Researcher: The target is ferrous iron transport protein A from Eubacteriales: MLKLNECAIGGRYVVDSVQVDEGITRRLEALGVNEGTPVNILNKKGSGSVIIKVRGTRLALGKRLSDGITVREEHGV

The starting nanobody, numbered sequentially along its chain, is: QVQLVESGGGSVQAGGSLRLSCAASGTTLSRLSIGWFRQAPGKEREGVAALSWLFRSTYYADSVKGRFTVSLDNAKNTVYLQMNSLKPEDTALYYCAATRGFFEGYFDPEDYDYWGQGTQVTVSA

Co-folded model of the target and the binder:
Amino acid sequence: MLKLNECAIGGRYVVDSVQVDEGITRRLEALGVNEGTPVNILNKKGSGSVIIKVRGTRLALGKRLSDGITVREEHGV
Amino acid sequence: QVQLVESGGGSVQAGGSLRLSCAASGTTLSRLSIGWFRQAPGKEREGVAALSWLFRSTYYADSVKGRFTVSLDNAKNTVYLQMNSLKPEDTALYYCAATRGFFEGYFDPEDYDYWGQGTQVTVSA
């Protein structure tokens, strides 16, 4: 179980938990970011931001969000 | 097709105010990250102010904090930049930009998908 900021660039993961402010959690769920959602790590920035792709949408998530979202490695088929 | 059209630029004396507008078509701004950028001659484009619906918050460059205010009018699908206490160093071409990506206090032009053509602001000493 990894935090988003611990993931490798180019890696594929699955969201395990979203533990952030309730209002932000609801808006992330509206974007499809919730438990079980596949995510790709596109880039990481020195500020602690992580750029991901989820359901075709690019998101740049700051340190607060990347610390509060945990993922697991995606199982291949 | 998304279009962003800026307006409200012009010439003003130092200490004056201007309000820039950015009207959008082909998308709904309230579901995007919206930013104002500016570029002075011979300088790189820099972020000025941004809105994020994800974070329900606004962000400002240190050089404009307390002087500029960004806001969104959902009914008109228009974002505004209220610029007060203008200084000659605020002289630049101002751009409205939007993206489906979401950012926390971040002004990287490469992260914005849609751009207006810009509106000129000139502040005389």

Modeller: All structures and binding outcomes here are computed predictions, not measurements.

Researcher: The first step is Gly105Leu + Tyr106Ser in the nanobody's CDR3. Gly105 has no steady contact, while Tyr106 rests against target Lys45. What happens?

Modeller: This variant is expected to be a weaker binder than the starting design, which remains the reference. No reliable pose emerges. Serine may be too short to reach Lys45, or leucine may crowd the loop.

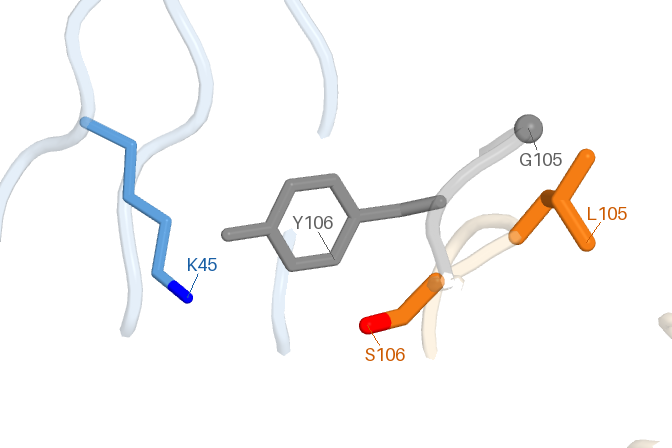
Gly105Leu + Tyr106Ser overlaid on the earlier pose near Lys45, with old side chains gray, new ones orange and target residues blue. Here and below, any dashes link polar atoms that lie close in one sampled model; a bond that most other predictions lack is treated as absent in the text.

Researcher: What about Gly101Gln + Glu104Leu, also in CDR3? Gly101 grazes target Arg58, and Glu104 lies against target Gly62.

Modeller: Again a weaker binder is expected, and its placement is uncertain. Leucine cannot hydrogen-bond through its side chain, and glutamine restricts the backbone more than glycine; either could matter.

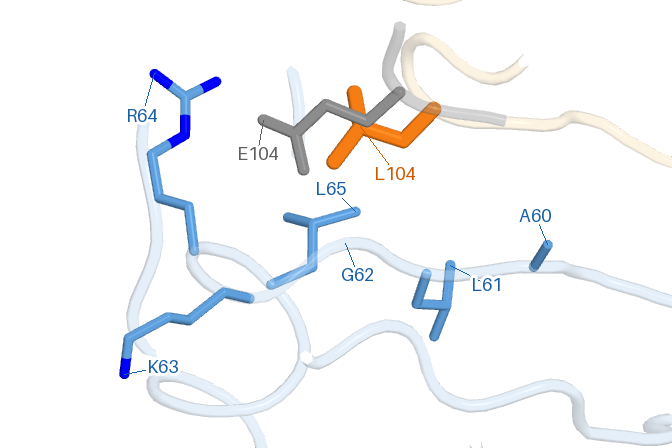
Glu104Leu overlaid on the earlier pose, beside target residues Ala60 to Leu65.

Researcher: Next is Leu54Tyr + Tyr106Trp. Leu54, in CDR2, touches the target's helical Arg27 and Leu28, and its backbone hydrogen-bonds to Arg27. Tyr106 meets target Lys45.

Modeller: Predicted binding is about the same, so the reference stays. The pose is too uncertain to show that either larger ring fits.

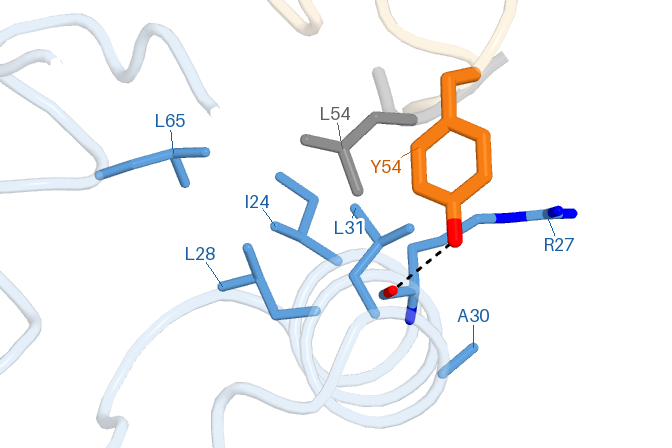
Leu54Tyr with target Ile24, Arg27, Leu28 and Leu31.

Researcher: And Leu54Arg + Phe102Leu? Leu54 sits on that helix, while Phe102 in CDR3 contacts target Leu31 and Leu59 and pairs its backbone with target Ala60.

Modeller: The pair is expected to make a weaker binder, with no dependable pose. Adding charge and removing a ring could each disturb packing on the target's leucines.

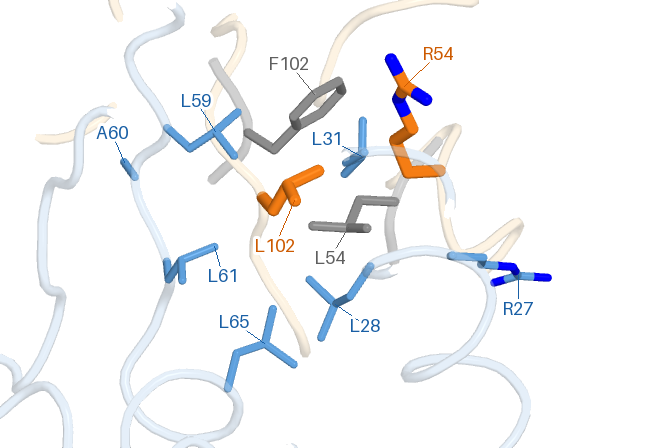
Leu54Arg + Phe102Leu with target Arg27, Leu28, Leu31 and Leu59.

Researcher: How does Arg31Lys + Arg56Gln fare? The nanobody's Arg31, in CDR1, has no regular partner. Its Arg56, in CDR2, presses against target Arg27, positive beside positive.

Modeller: This is expected to be a much stronger binder, and it becomes the reference. Gln56 still lies against Arg27, and Lys31 brushes target Leu31. The nanobody's Leu54 gains target Ile24 and Leu65, and its Arg100 forms a backbone hydrogen bond with target Ala60. Relief of charge repulsion is a plausible reason, although neither mutation is tested alone.

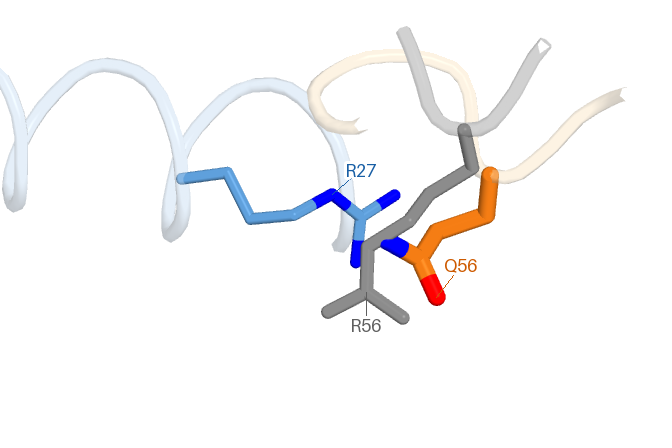
Arg56Gln beside target Arg27.

Researcher: From there, consider Gly101Val + Glu104Thr. Gly101 just reaches target Ala60. Glu104 now contacts target Gly62, Lys63 and Arg64, hydrogen-bonding to the backbone of the latter two.

Modeller: Expect a much weaker binder, without a settled pose. Threonine lacks the carboxylate that accepts those bonds, and branched valine may not fit where glycine does.

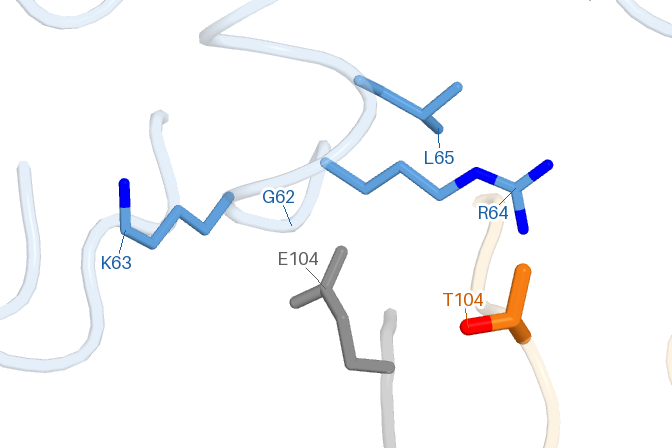
Glu104Thr overlaid on the earlier pose, with target Gly62, Lys63, Arg64 and Leu65.

Researcher: What does Gln56Glu do alone? Gln56 leans on target Arg27.

Modeller: It is expected to give a far weaker binder. Glu56 keeps the contact and adds a salt bridge to Arg27, but the backbone of nanobody Leu54 loses its hydrogen bond to that arginine. Perhaps the acid draws Arg27 away from a more useful arrangement. Opposite charges do not guarantee a gain.

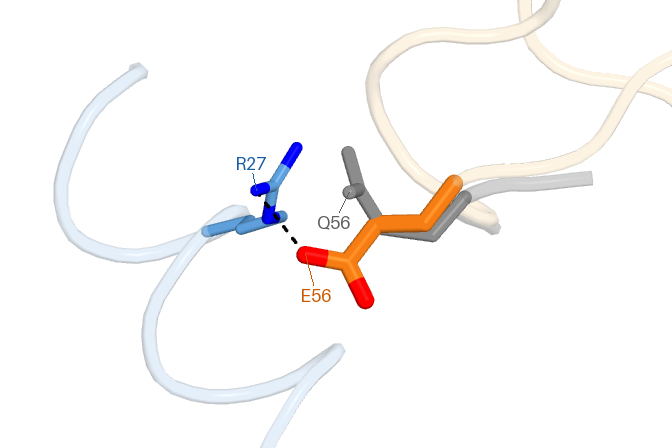
Gln56Glu beside target Arg27.

Researcher: Take Leu54Arg + Phe55Leu in CDR2. Leu54 covers target Ile24, Arg27, Leu28 and Leu65, and Phe55 touches target Ile24, Arg64 and Leu65.

Modeller: A much weaker binder is expected here too, and it has no clear placement. The mostly hydrophobic patch probably suits arginine poorly, and leucine offers less surface than phenylalanine.

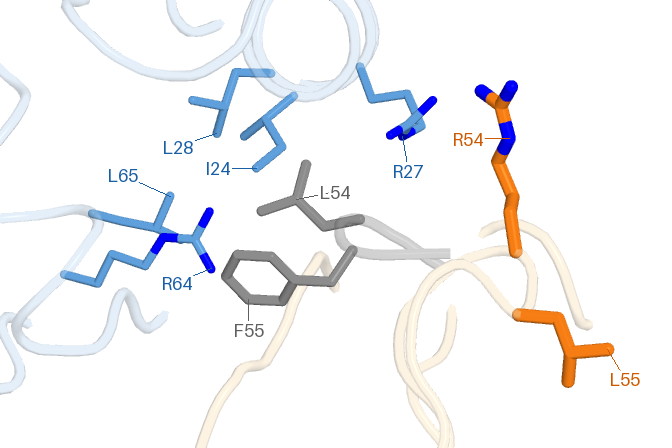
Leu54Arg + Phe55Leu overlaid on the earlier pose, with target Ile24, Arg27, Leu28 and Leu65.

Researcher: What about Trp53Asp + Asp111Leu? Trp53 in CDR2 lies on target Arg27 and Leu31. Asp111 in CDR3 forms a salt bridge with target Lys45.

Modeller: The result is expected to be a far weaker binder. The pose shifts: Asp53 has no lasting contact, and Leu111 trades the salt bridge for target Ser49, Ile51 and Ala60. Nanobody Phe55 and Arg100 pick up target Arg27 and Arg58, respectively, but Leu54 loses target Ile24 and Arg27. The new contacts apparently cannot replace the old anchors.

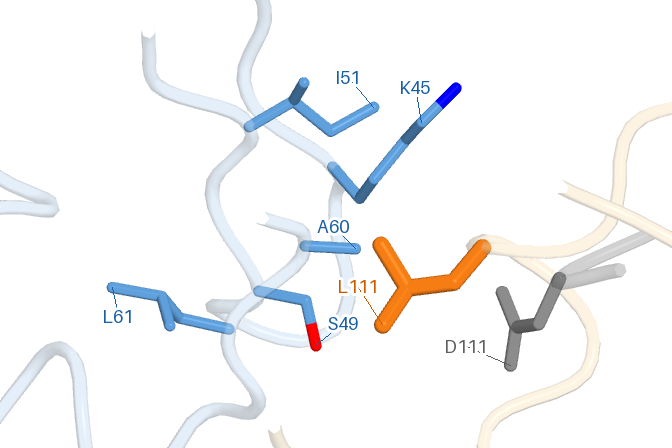
Asp111Leu with target Lys45, Ser49, Ile51 and Ala60.

Researcher: And Leu54Ile + Phe55Ile? Both original residues sit against target Ile24 and Leu65, among others.

Modeller: This too is expected to be a much weaker binder, with its pose unresolved. Both positions stay hydrophobic, so shape probably matters: isoleucine branches close to the backbone and has no flat ring.

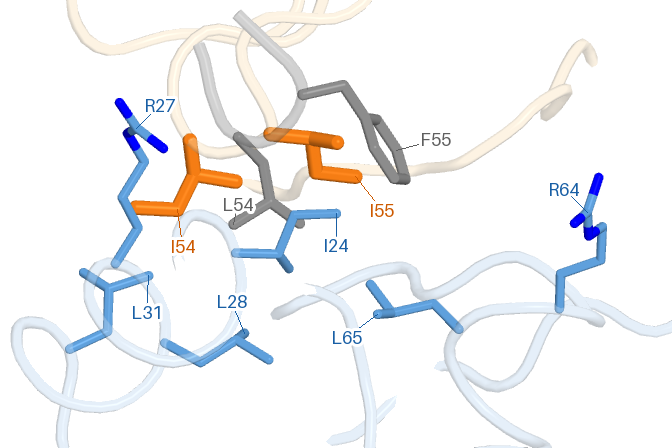
Leu54Ile + Phe55Ile with target Ile24, Leu28, Arg64 and Leu65.

Researcher: The next step is Gly105Asn alone, at a CDR3 position with no steady target contact.

Modeller: It is expected to be a stronger binder and is now the reference. Asn105 has no consistent partner on the target either, so contacts do not explain the gain. An effect on loop shape is possible.

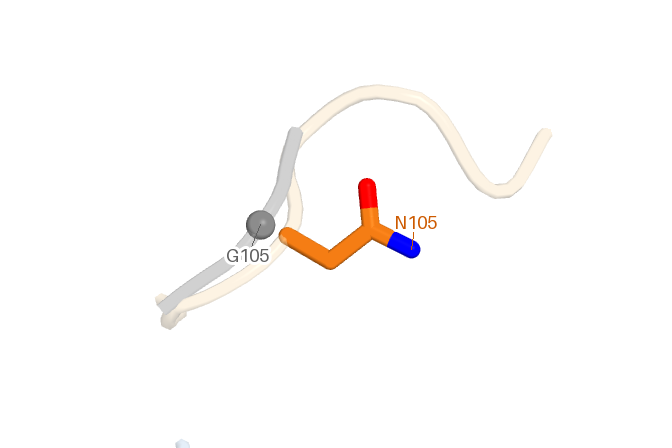
Gly105Asn, with no target residue near enough to be drawn.

Researcher: What of Arg100Lys + Glu104Asp in CDR3? Arg100 pairs its backbone with target Ala60. Glu104 touches target Lys63 and Arg64 and hydrogen-bonds to their backbone.

Modeller: Binding is expected to be about equally strong, and neither mutation is kept. Lys100 preserves the backbone bond and touches target Thr57, while Asp104 retains the hydrogen bonds with less packing. Conserving both charges and those bonds may explain the similarity.

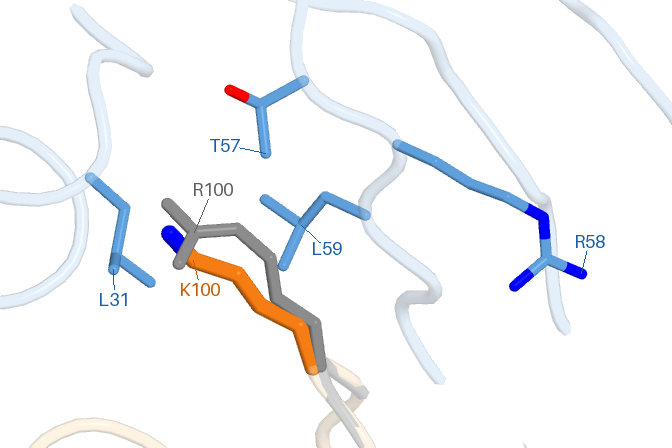
Arg100Lys with target Leu31, Thr57, Arg58 and Leu59.

Researcher: What does Leu54Arg do by itself? Leu54 still contacts target Ile24, Arg27, Leu28 and Leu65.

Modeller: A far weaker binder is expected, with no trustworthy pose. This time the loss belongs to one mutation. It probably puts a charge into a hydrophobic patch, next to the already positive Arg27.

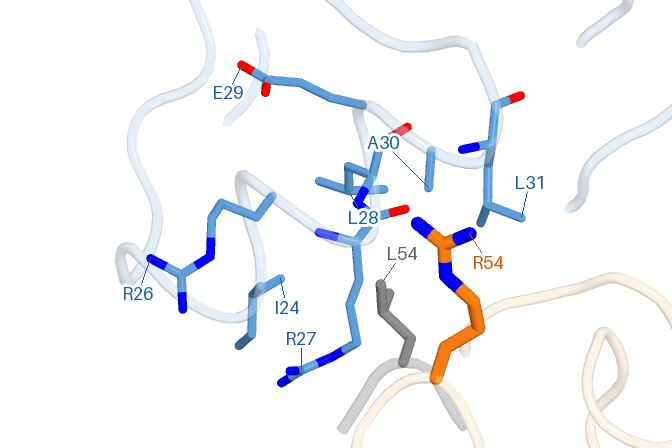
Leu54Arg overlaid on the earlier pose, with target Ile24, Arg27, Leu28 and Leu31.

Researcher: Now Glu104Asp + Asp113Trp. Glu104 bonds to the backbone of target Lys63 and Arg64, and Asp113 in CDR3 makes a salt bridge with target Arg58.

Modeller: Together they are expected to make a stronger binder, which takes over as the reference. Asp104 keeps those bonds and touches Arg64. Trp113 gives up the salt bridge and lies against target Arg58 and Leu59, while nanobody Arg100 gains a hydrogen bond to target Leu31's backbone. A broad ring may suit arginine's flat group and the adjacent leucine, though Asp113Trp is never tested alone.

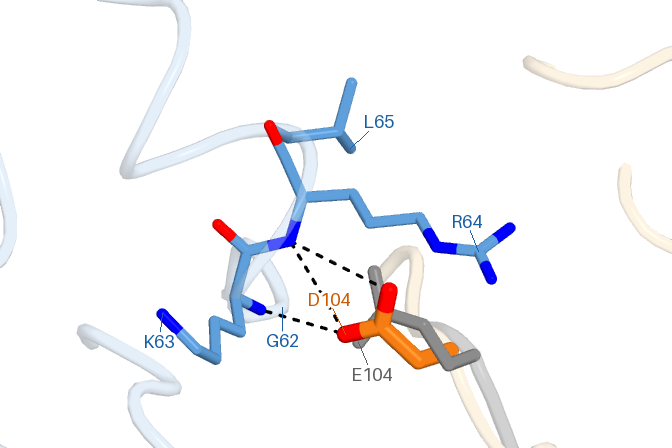
Glu104Asp with target Gly62, Lys63, Arg64 and Leu65.

Researcher: How about Phe102Leu + Phe103His? Phe102 contacts target Leu31 and Leu59, with backbone bonds to target Ala60 and Gly62. Phe103 rests on Ala60.

Modeller: That variant is expected to be a much weaker binder, and it finds no convincing pose. A smaller side chain and a more polar ring may undermine the packing that holds CDR3 along the target's strand.

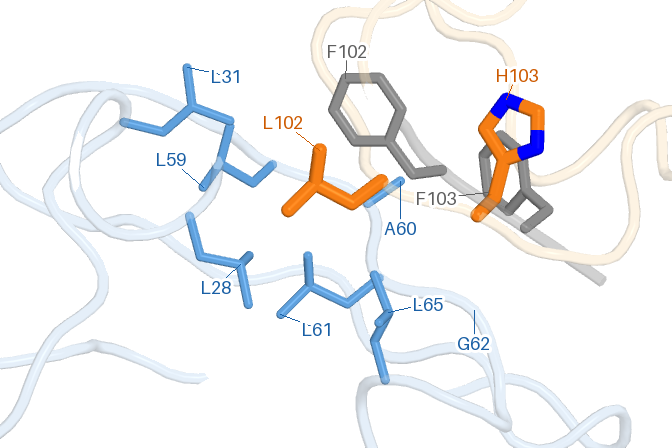
Phe102Leu + Phe103His with target Leu31, Leu59, Ala60 and Gly62.

Researcher: And Asp108Tyr in CDR3? Asp108 now only skims target Lys45.

Modeller: It is expected to be neither a stronger nor a weaker binder, so the reference stands. Tyr108 makes no persistent contact, suggesting that this position contributes little here.

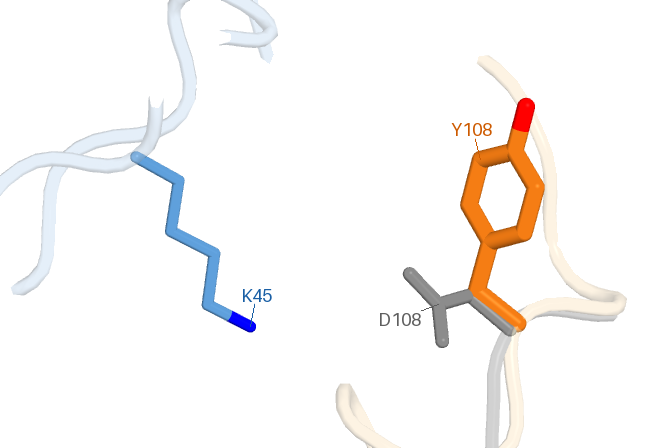
Asp108Tyr near target Lys45.

Researcher: What happens with Leu54Arg on this reference, where Leu54 keeps the same partners, including its backbone bond to target Arg27?

Modeller: Once more a far weaker binder is expected, with an uncertain pose. The CDR3 mutations apparently cannot offset a charge at this site.

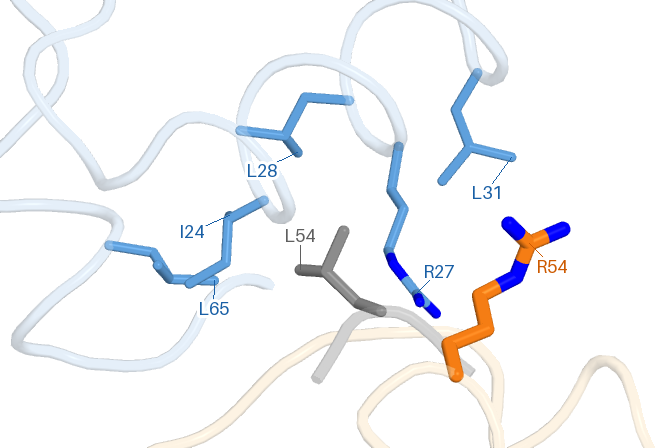
Leu54Arg with target Ile24, Arg27, Leu28 and Leu65.

Researcher: What about Leu54Glu + Gly101Glu? Leu54 occupies that same patch, and Gly101 lightly touches target Ala60.

Modeller: The expectation is a much weaker binder, lacking a reliable pose. The patch may reject either charge, but a side chain at 101 could also be responsible.

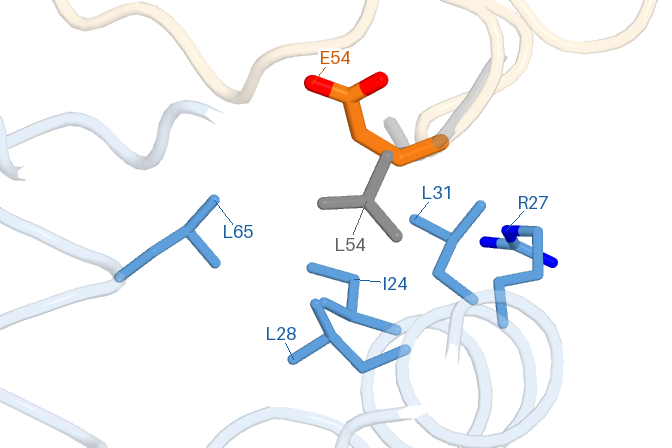
Leu54Glu overlaid on the earlier pose, with target Ile24, Arg27, Leu28 and Leu65.

Researcher: Which design comes out best overall?

Modeller: The one carrying Arg31Lys + Arg56Gln + Glu104Asp + Gly105Asn + Asp113Trp. It has a confidently modelled interface and is expected to be a much stronger binder than the start. Its sequence is: QVQLVESGGGSVQAGGSLRLSCAASGTTLSKLSIGWFRQAPGKEREGVAALSWLFQSTYYADSVKGRFTVSLDNAKNTVYLQMNSLKPEDTALYYCAATRGFFDNYFDPEDYWYWGQGTQVTVSA

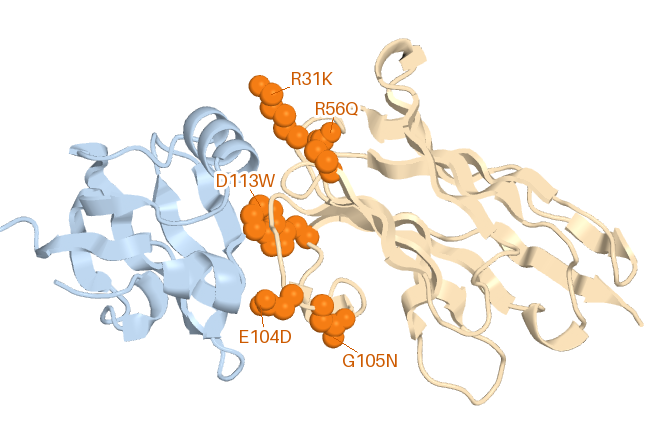
The final complex, with the target pale blue, the nanobody pale orange and side chains that differ from the start as orange spheres.

Researcher: What does this target want from a binder?

Modeller: The predictions favor hydrophobic packing by two loops. In CDR2, Trp53, Leu54 and Phe55 cover target Ile24, Arg27, Leu28, Leu31 and Leu65, with neutral Gln56 beside Arg27. In CDR3, aromatic Phe102, Phe103 and Trp113 lie on target Leu31 and the strand from Arg58 to Ala60.

Polar contacts complete the modelled interface. The backbones of nanobody Arg100 and Phe102 pair with target Ala60, an acid at nanobody position 104 bonds to the backbone of target Lys63 and Arg64, and nanobody Asp111 meets target Lys45. Asparagine is favored at nanobody position 105, for reasons the contacts leave open.

On the nanobody, the clearest things to avoid are arginine at 54 and glutamate at 56. Replacing Gly101, shrinking the aromatics at 53, 55, 102 or 103, and removing the acids at 104 or 111 also look unfavorable, though that evidence comes only from paired mutations.